Client: The target is a Nudix hydrolase domain-containing protein with this sequence: METIASQIEAVIGVWFKNGRTLYVKRSDRMENYPNVWSLLSIQFTPEELPDFTDLEEVQEVMDRMSKERLGEVPVRLIHYLKSARCSDNPMQVPVTLHLYQIELESEPELNPEYYVDCEWFTPEEYTKVSENATCGLCMRMWSDYCYQRGLSKTRFAPRVGQDDEQ

The starting design is a 70-residue minibinder: RVTIEAKNPDFEVSEIELLEATENYIVLEIQVEDKDGKTAEQEVYVAKNGEETLEFEVDGQEVDVVIRYN

A model of the two together, with the target as the first chain:
Amino acid sequence: METIASQIEAVIGVWFKNGRTLYVKRSDRMENYPNVWSLLSIQFTPEELPDFTDLEEVQEVMDRMSKERLGEVPVRLIHYLKSARCSDNPMQVPVTLHLYQIELESEPELNPEYYVDCEWFTPEEYTKVSENATCGLCMRMWSDYCYQRGLSKTRFAPRVGQDDEQ
Amino acid sequence: RVTIEAKNPDFEVSEIELLEATENYIVLEIQVEDKDGKTAEQEVYVAKNGEETLEFEVDGQEVDVVIRYN
Repeated sequence: METIASQIEAVIGVWFKNGRTLYVKRSDRMENYPNVWSLLSIQFTPEELPDFTDLEEVQEVMDRMSKERLGEVPVRLIHYLKSARCSDNPMQVPVTLHLYQIELESEPELNPEYYVDCEWFTPEEYTKVSENATCGLCMRMWSDYCYQRGLSKTRFAPRVGQDDEQ
Repeated sequence: RVTIEAKNPDFEVSEIELLEATENYIVLEIQVEDKDGKTAEQEVYVAKNGEETLEFEVDGQEVDVVIRYN
């Protein structure tokens, strides 16, 4: 059965400096990956963001993310970093993720429907607080990016499946 | 505005990474993936208002990817 007619696209915001990245812990009310430390993100539709490389268009999606999840803290878009498509996932539909470097102008006010905690971690600290918890596709992408760019010595977000122990 | 198109339906653009951007050009790393999950990657330099074509070969099959920067 072909499932291409339905796909998921999301923007991901990473705020990193001094070897640390800001993570958010997903609420247990979320359908996917409850109670997992992850990154700021929000899904969008093709009509909402026709050009993921146009930062002015992306800004509108990031503003919606902040209004919905972060108490409307202003989000500053710095750079587009990477996009990746994943067809092999638990949701059985294509997922495309777009990664951006961002900054928040102040500490976010978390909406507990989505996020219950917010903290800065190094890769080693993230591994410790995650303790082999399943990670989402966003974390896989960020971990690979960090490793490939020398920001981390390891791929600190474990793969689901055969490589869970590493 | 950047457009990226694979000219072979047996391939998809599976990753795009921005390596450098200025008002006059961009540098991207493009990965393509065939239906078996095999991949290949190349970097491309595209001038503003320019167009470049990358040629990939994966397992004996070829795909061209056209990148435009407007």

How does it sit on the target?

Consultant: The structures and binding outcomes discussed here all come from computational prediction, not from measurement. The binder's second strand pairs with a target strand, with backbone hydrogen bonds joining binder S14, I16 and L18 to target R85, S83 and L81, respectively. Binder E12, E15 and E17 form salt bridges with target R85, K82 and R149, and binder L18 rests against target Y80. On the binder's first strand, R1 and V2 lie against the target's loop residues D51 and T53.

Client: What does T3E/I16V do to the binder?

Consultant: It is expected to bind about as well as the starting design, which remains the running best. Position 3, on the first strand, has no lasting target contact either way. V16 keeps the backbone hydrogen bonds to target Y80 and S83 and also leans on Y80. Valine, like isoleucine, is hydrophobic and beta-branched, which may make it an adequate substitute.

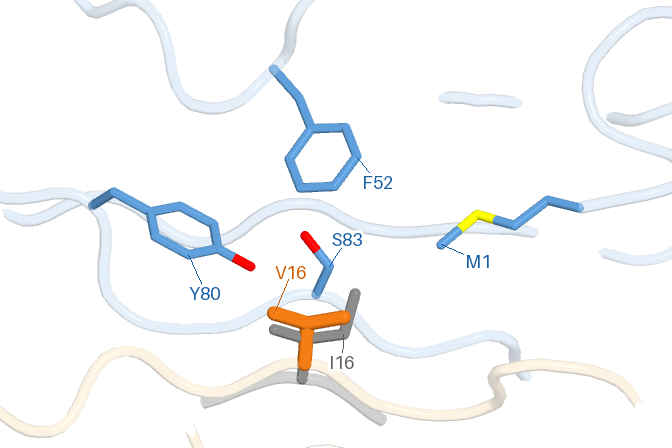
I16V near target M1, F52, Y80 and S83, with the old side chain gray, the new one orange and target residues blue. These views use one predicted model apiece and draw its polar contacts as dashes; only those that persist from model to model count as bonds in the text.

Client: What about E17Y, on the second strand?

Consultant: That is expected to be a weaker binder. E17 lies against target K82 and pairs with R149, whereas the tyrosine design cannot be placed reliably. A bulky, rigid ring may fit poorly here.

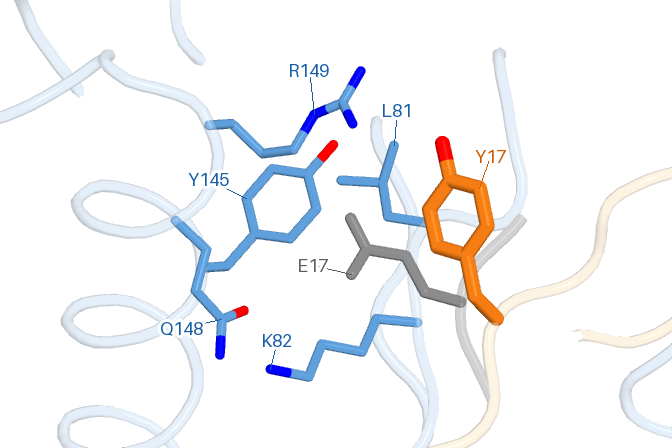
E17Y with target L81, K82, Y145, Q148 and R149.

Client: And I16N?

Consultant: A weaker binder is expected. I16 makes backbone hydrogen bonds to target Y80 and S83, but with asparagine no dependable binding arrangement emerges. Asparagine is polar and less suited to strands, so it may unsettle the pairing.

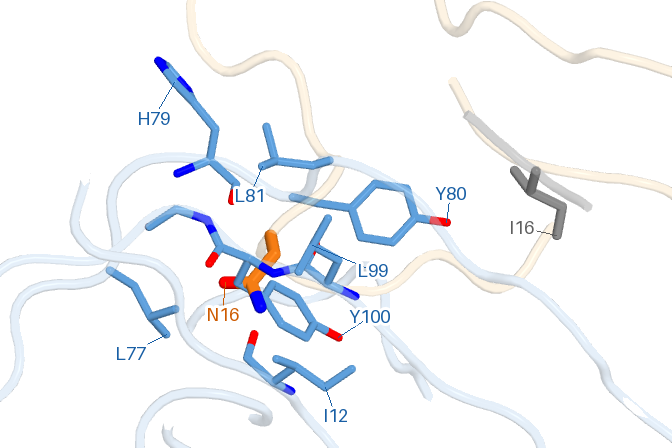
I16N overlaid on the earlier design's pose, with target residues including H79, Y80 and L81.

Client: How does R1T fare, on the first strand?

Consultant: Predicted binding is essentially unchanged, and the substitution is not kept. Arginine rests against target D51, while threonine only grazes D51 and T53. Elsewhere, binder E12 gains packing against target R85. The long, charged side chain at position 1 appears dispensable.

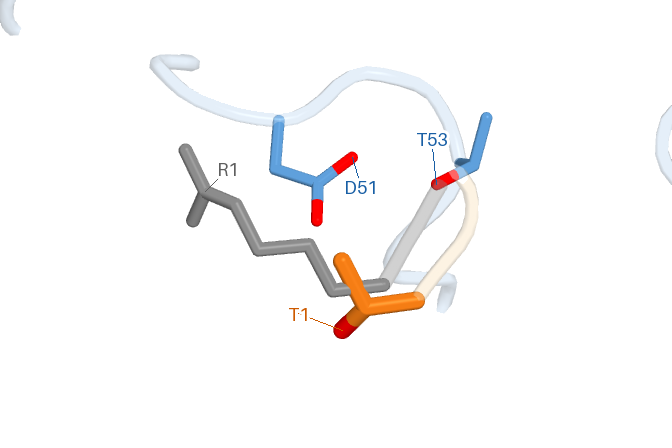
R1T beside target D51 and T53.

Client: What happens with I16H/L19E, both on the second strand?

Consultant: This design is expected to be a much weaker binder. Beforehand, I16 pairs with the target strand and L19 just brushes target R149; afterwards, the binder's placement is uncertain. Both substitutions replace hydrophobic side chains with more polar ones. The I16N result makes histidine a plausible cause, but its effect is not isolated.

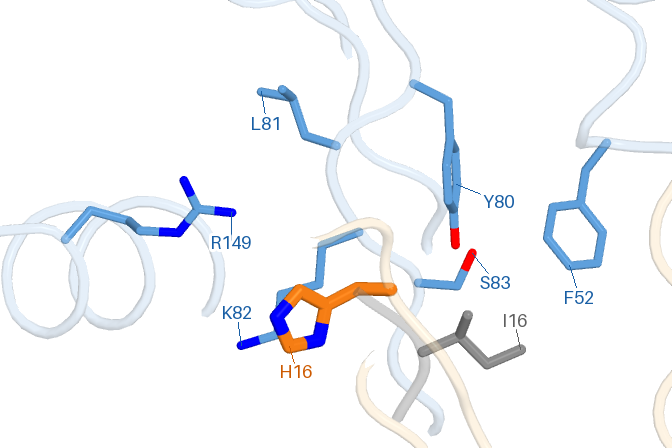
I16H overlaid on the earlier design's pose, with target F52, Y80, L81, K82, S83 and R149.

Client: And I16L/L18E?

Consultant: The expectation is a weaker binder. The original residues pair with target S83 and L81, and L18 also lies against target Y80. The new design has no trustworthy pose to compare. Losing beta-branching at 16 or putting a charge at 18 could each be responsible.

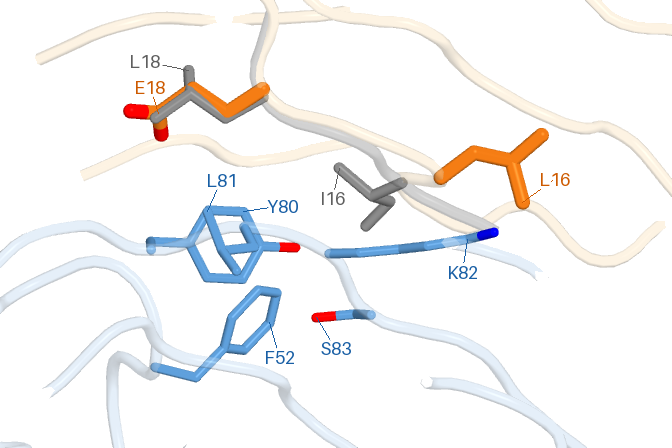
I16L/L18E overlaid on the earlier design's pose, with target F52, Y80, L81, K82 and S83.

Client: What comes of K7Q/L18Q?

Consultant: It is expected to be a stronger binder and becomes the running best. Position 7, in a loop, makes no consistent target contact before or after. Q18 retains leucine's packing against target Y80 and its backbone pairing with target L81, and adds a hydrogen bond to the Y80 backbone. Glutamine's neutral amide suits such a bond, which could explain the gain, though neither substitution appears alone.

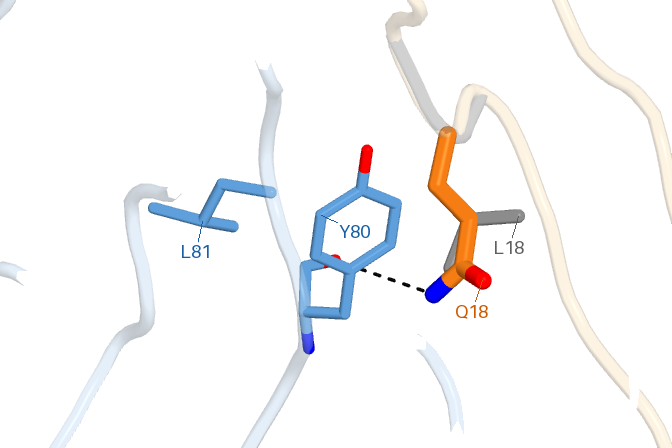
L18Q with target Y80 and L81.

Client: On that background, what does S14Q/E15L do?

Consultant: A far weaker binder is expected. Binder S14 pairs with the backbone of target R85, while E15 forms a salt bridge with target K82 and touches A84. With both replaced, the model finds no convincing placement. Losing the charge pair could matter, as could the larger side chain at 14, but the two cannot be separated.

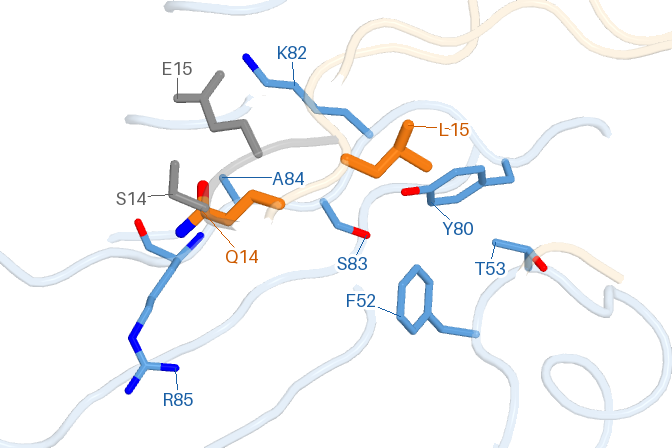
S14Q/E15L overlaid on the earlier design's pose, with target residues including K82, S83, A84 and R85.

Client: How about E12Y, on the second strand?

Consultant: Expected binding stays level, so the running best is unchanged. Tyrosine gives up the salt bridge to target R85 but still lies against that residue, and it hydrogen bonds to target S87. Binder E17 also gains contact with target Y145. These gains may roughly offset the lost charge pair.

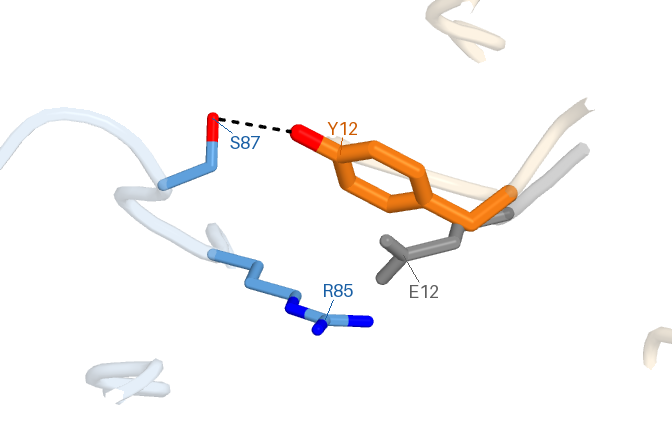
E12Y with target R85 and S87.

Client: And the combination E12Y/I26K?

Consultant: This one is expected to be a stronger binder, and both substitutions join the running best. Y12 rests against target R85, with a hydrogen bond replacing the salt bridge. On the third strand, I26 has no stable target contact, whereas K26 lightly touches target T53. Binder V2 also shifts its backbone hydrogen bond from target T53 to D51. Since E12Y alone makes little difference, I26K seems to supply the gain, by itself or together with the tyrosine, although so light a touch hardly explains it.

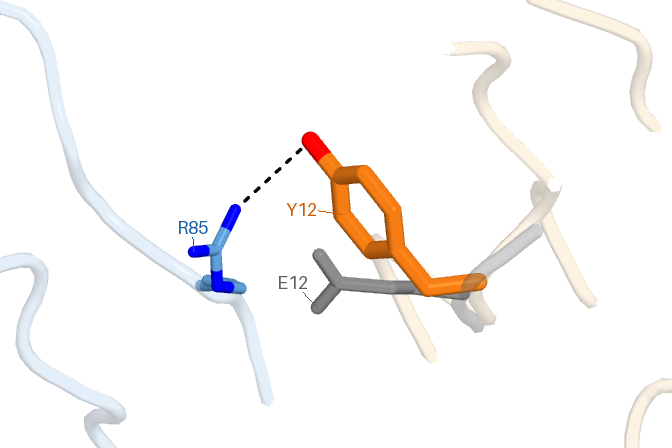
E12Y beside target R85.

Client: What does N49G do, on the fifth strand?

Consultant: It is expected to make a weaker binder. Neither residue has a persistent target contact, so the interface does not explain this. Glycine's flexibility may destabilize the binder's own sheet.

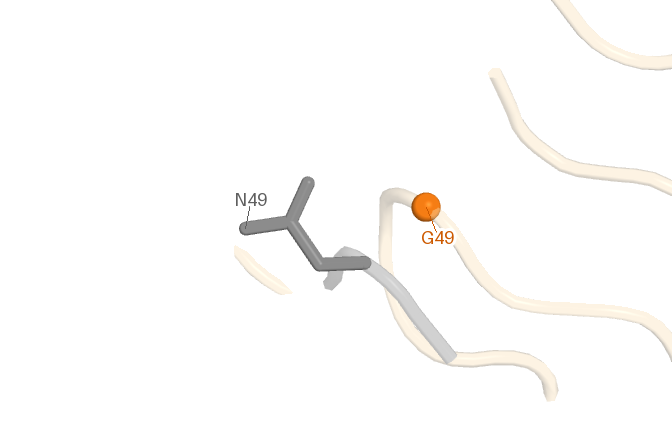
N49G, with no target residue close enough to be drawn.

Client: What about T3E/V13T?

Consultant: The design is expected to be a much weaker binder. Neither original residue steadily engages the target, yet the new design's position on it is unresolved. T3E is tolerated alongside I16V, so suspicion falls on V13T, without proof. Valine there may support the fold behind the second strand.

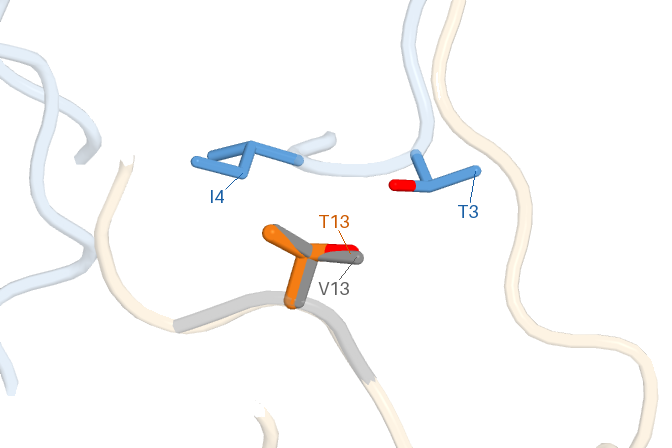
V13T overlaid on the earlier design's pose, with the target's T3 and I4.

Client: And I4D/E17D?

Consultant: Here too, a far weaker binder is expected. Binder I4, on the first strand, has no regular target contact, while E17 meets target K82 and R149. The new contacts are too uncertain to interpret. Aspartate is short, charged and a poor strand former, so it could disturb the fold at 4, the interface at 17, or both.

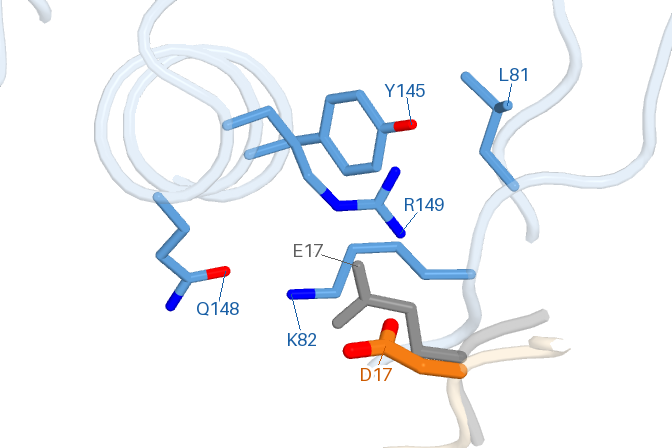
E17D with target L81, K82, Y145, Q148 and R149.

Client: How does L28F fare, on the third strand?

Consultant: A stronger binder is expected, making this the running best. Leucine does not reliably reach the target, but the larger phenylalanine settles against target T53. Binder K26 also gains hydrogen bonds to the side chain and backbone of T53. The ring may fill space beside this loop and help position the lysine.

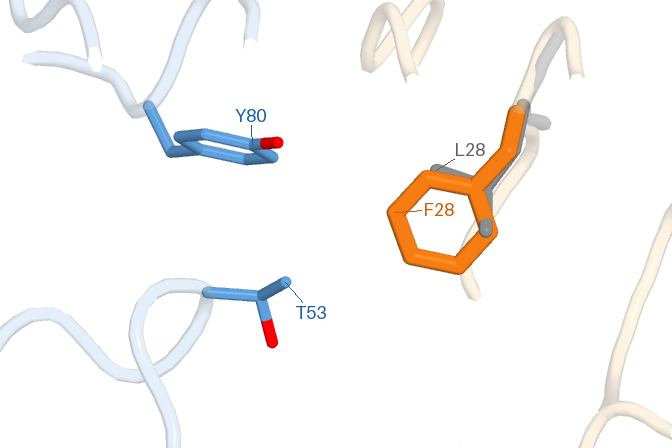
L28F with target T53 and Y80.

Client: What about N24D, in a binder loop?

Consultant: No real change in binding is predicted, and it is not carried forward. Neither asparagine nor aspartate holds a contact with the target, which may be why the added charge is tolerated.

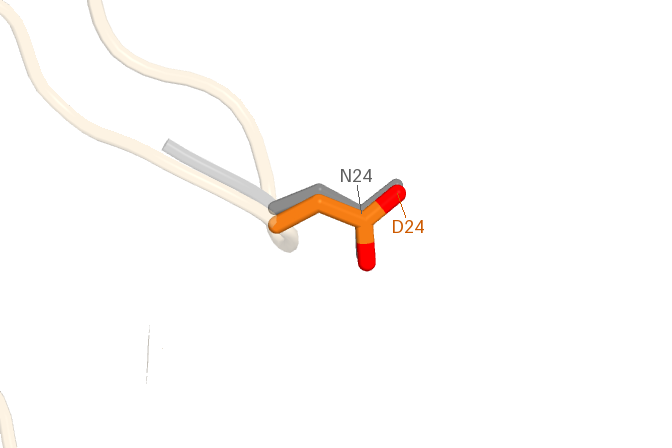
N24D, with no target residue near enough to show.

Client: And E17M?

Consultant: It is expected to be a comparable binder, so the running best stands. Methionine trades the salt bridge with target R149 for packing against target Y145, Q148 and R149. Meanwhile, binder K26 loses its hydrogen bond to the backbone of target T53, and binder F28 loses its packing there. The charge at 17 thus seems replaceable when a long, flexible side chain can lie against these target residues.

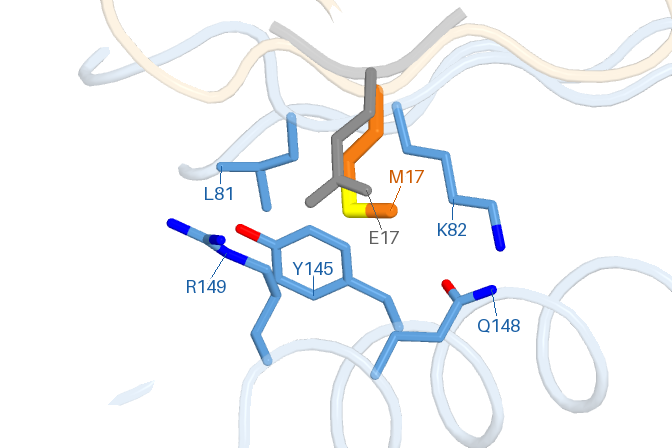
E17M with target L81, K82, Y145, Q148 and R149.

Client: Which design is best overall?

Consultant: The one carrying K7Q/E12Y/L18Q/I26K/L28F. It is expected to be a much stronger binder than the start, and its interface is predicted with confidence.

Its sequence is: RVTIEAQNPDFYVSEIEQLEATENYKVFEIQVEDKDGKTAEQEVYVAKNGEETLEFEVDGQEVDVVIRYN

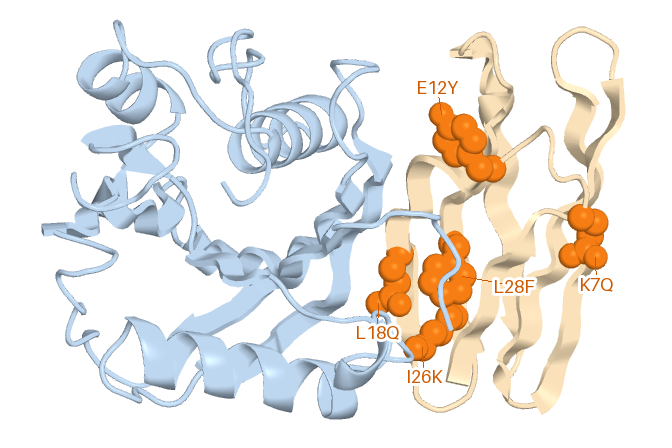
The whole final complex, with the target pale blue, the binder pale orange and side chains that differ from the start as orange spheres.

Client: What does this target want from a binder?

Consultant: The predictions favor a binder strand whose positions 14, 16 and 18 pair with the backbone of target R85, S83 and L81. At 16 they favor a beta-branched hydrophobic residue, with isoleucine lying against target F52 in the best design. At 18, glutamine can both rest on target Y80 and bond to its backbone. Binder S14 and E15 are best kept, the latter pairing with target K82. Position 17 accepts glutamate or methionine near target R149, and position 12 accepts glutamate or tyrosine against target R85.

They also favor a second patch at the target's D51 and T53 loop, where binder V2 offers a backbone hydrogen bond, K26 a hydrogen bond donor and F28 an aromatic surface.

They disfavor asparagine at binder position 16, tyrosine at 17 and glycine at 49. Designs that make binder I4 or V13 more polar also fare badly, though only paired substitutions show this, which suggests preserving the strand residues behind the interface as well as those within it.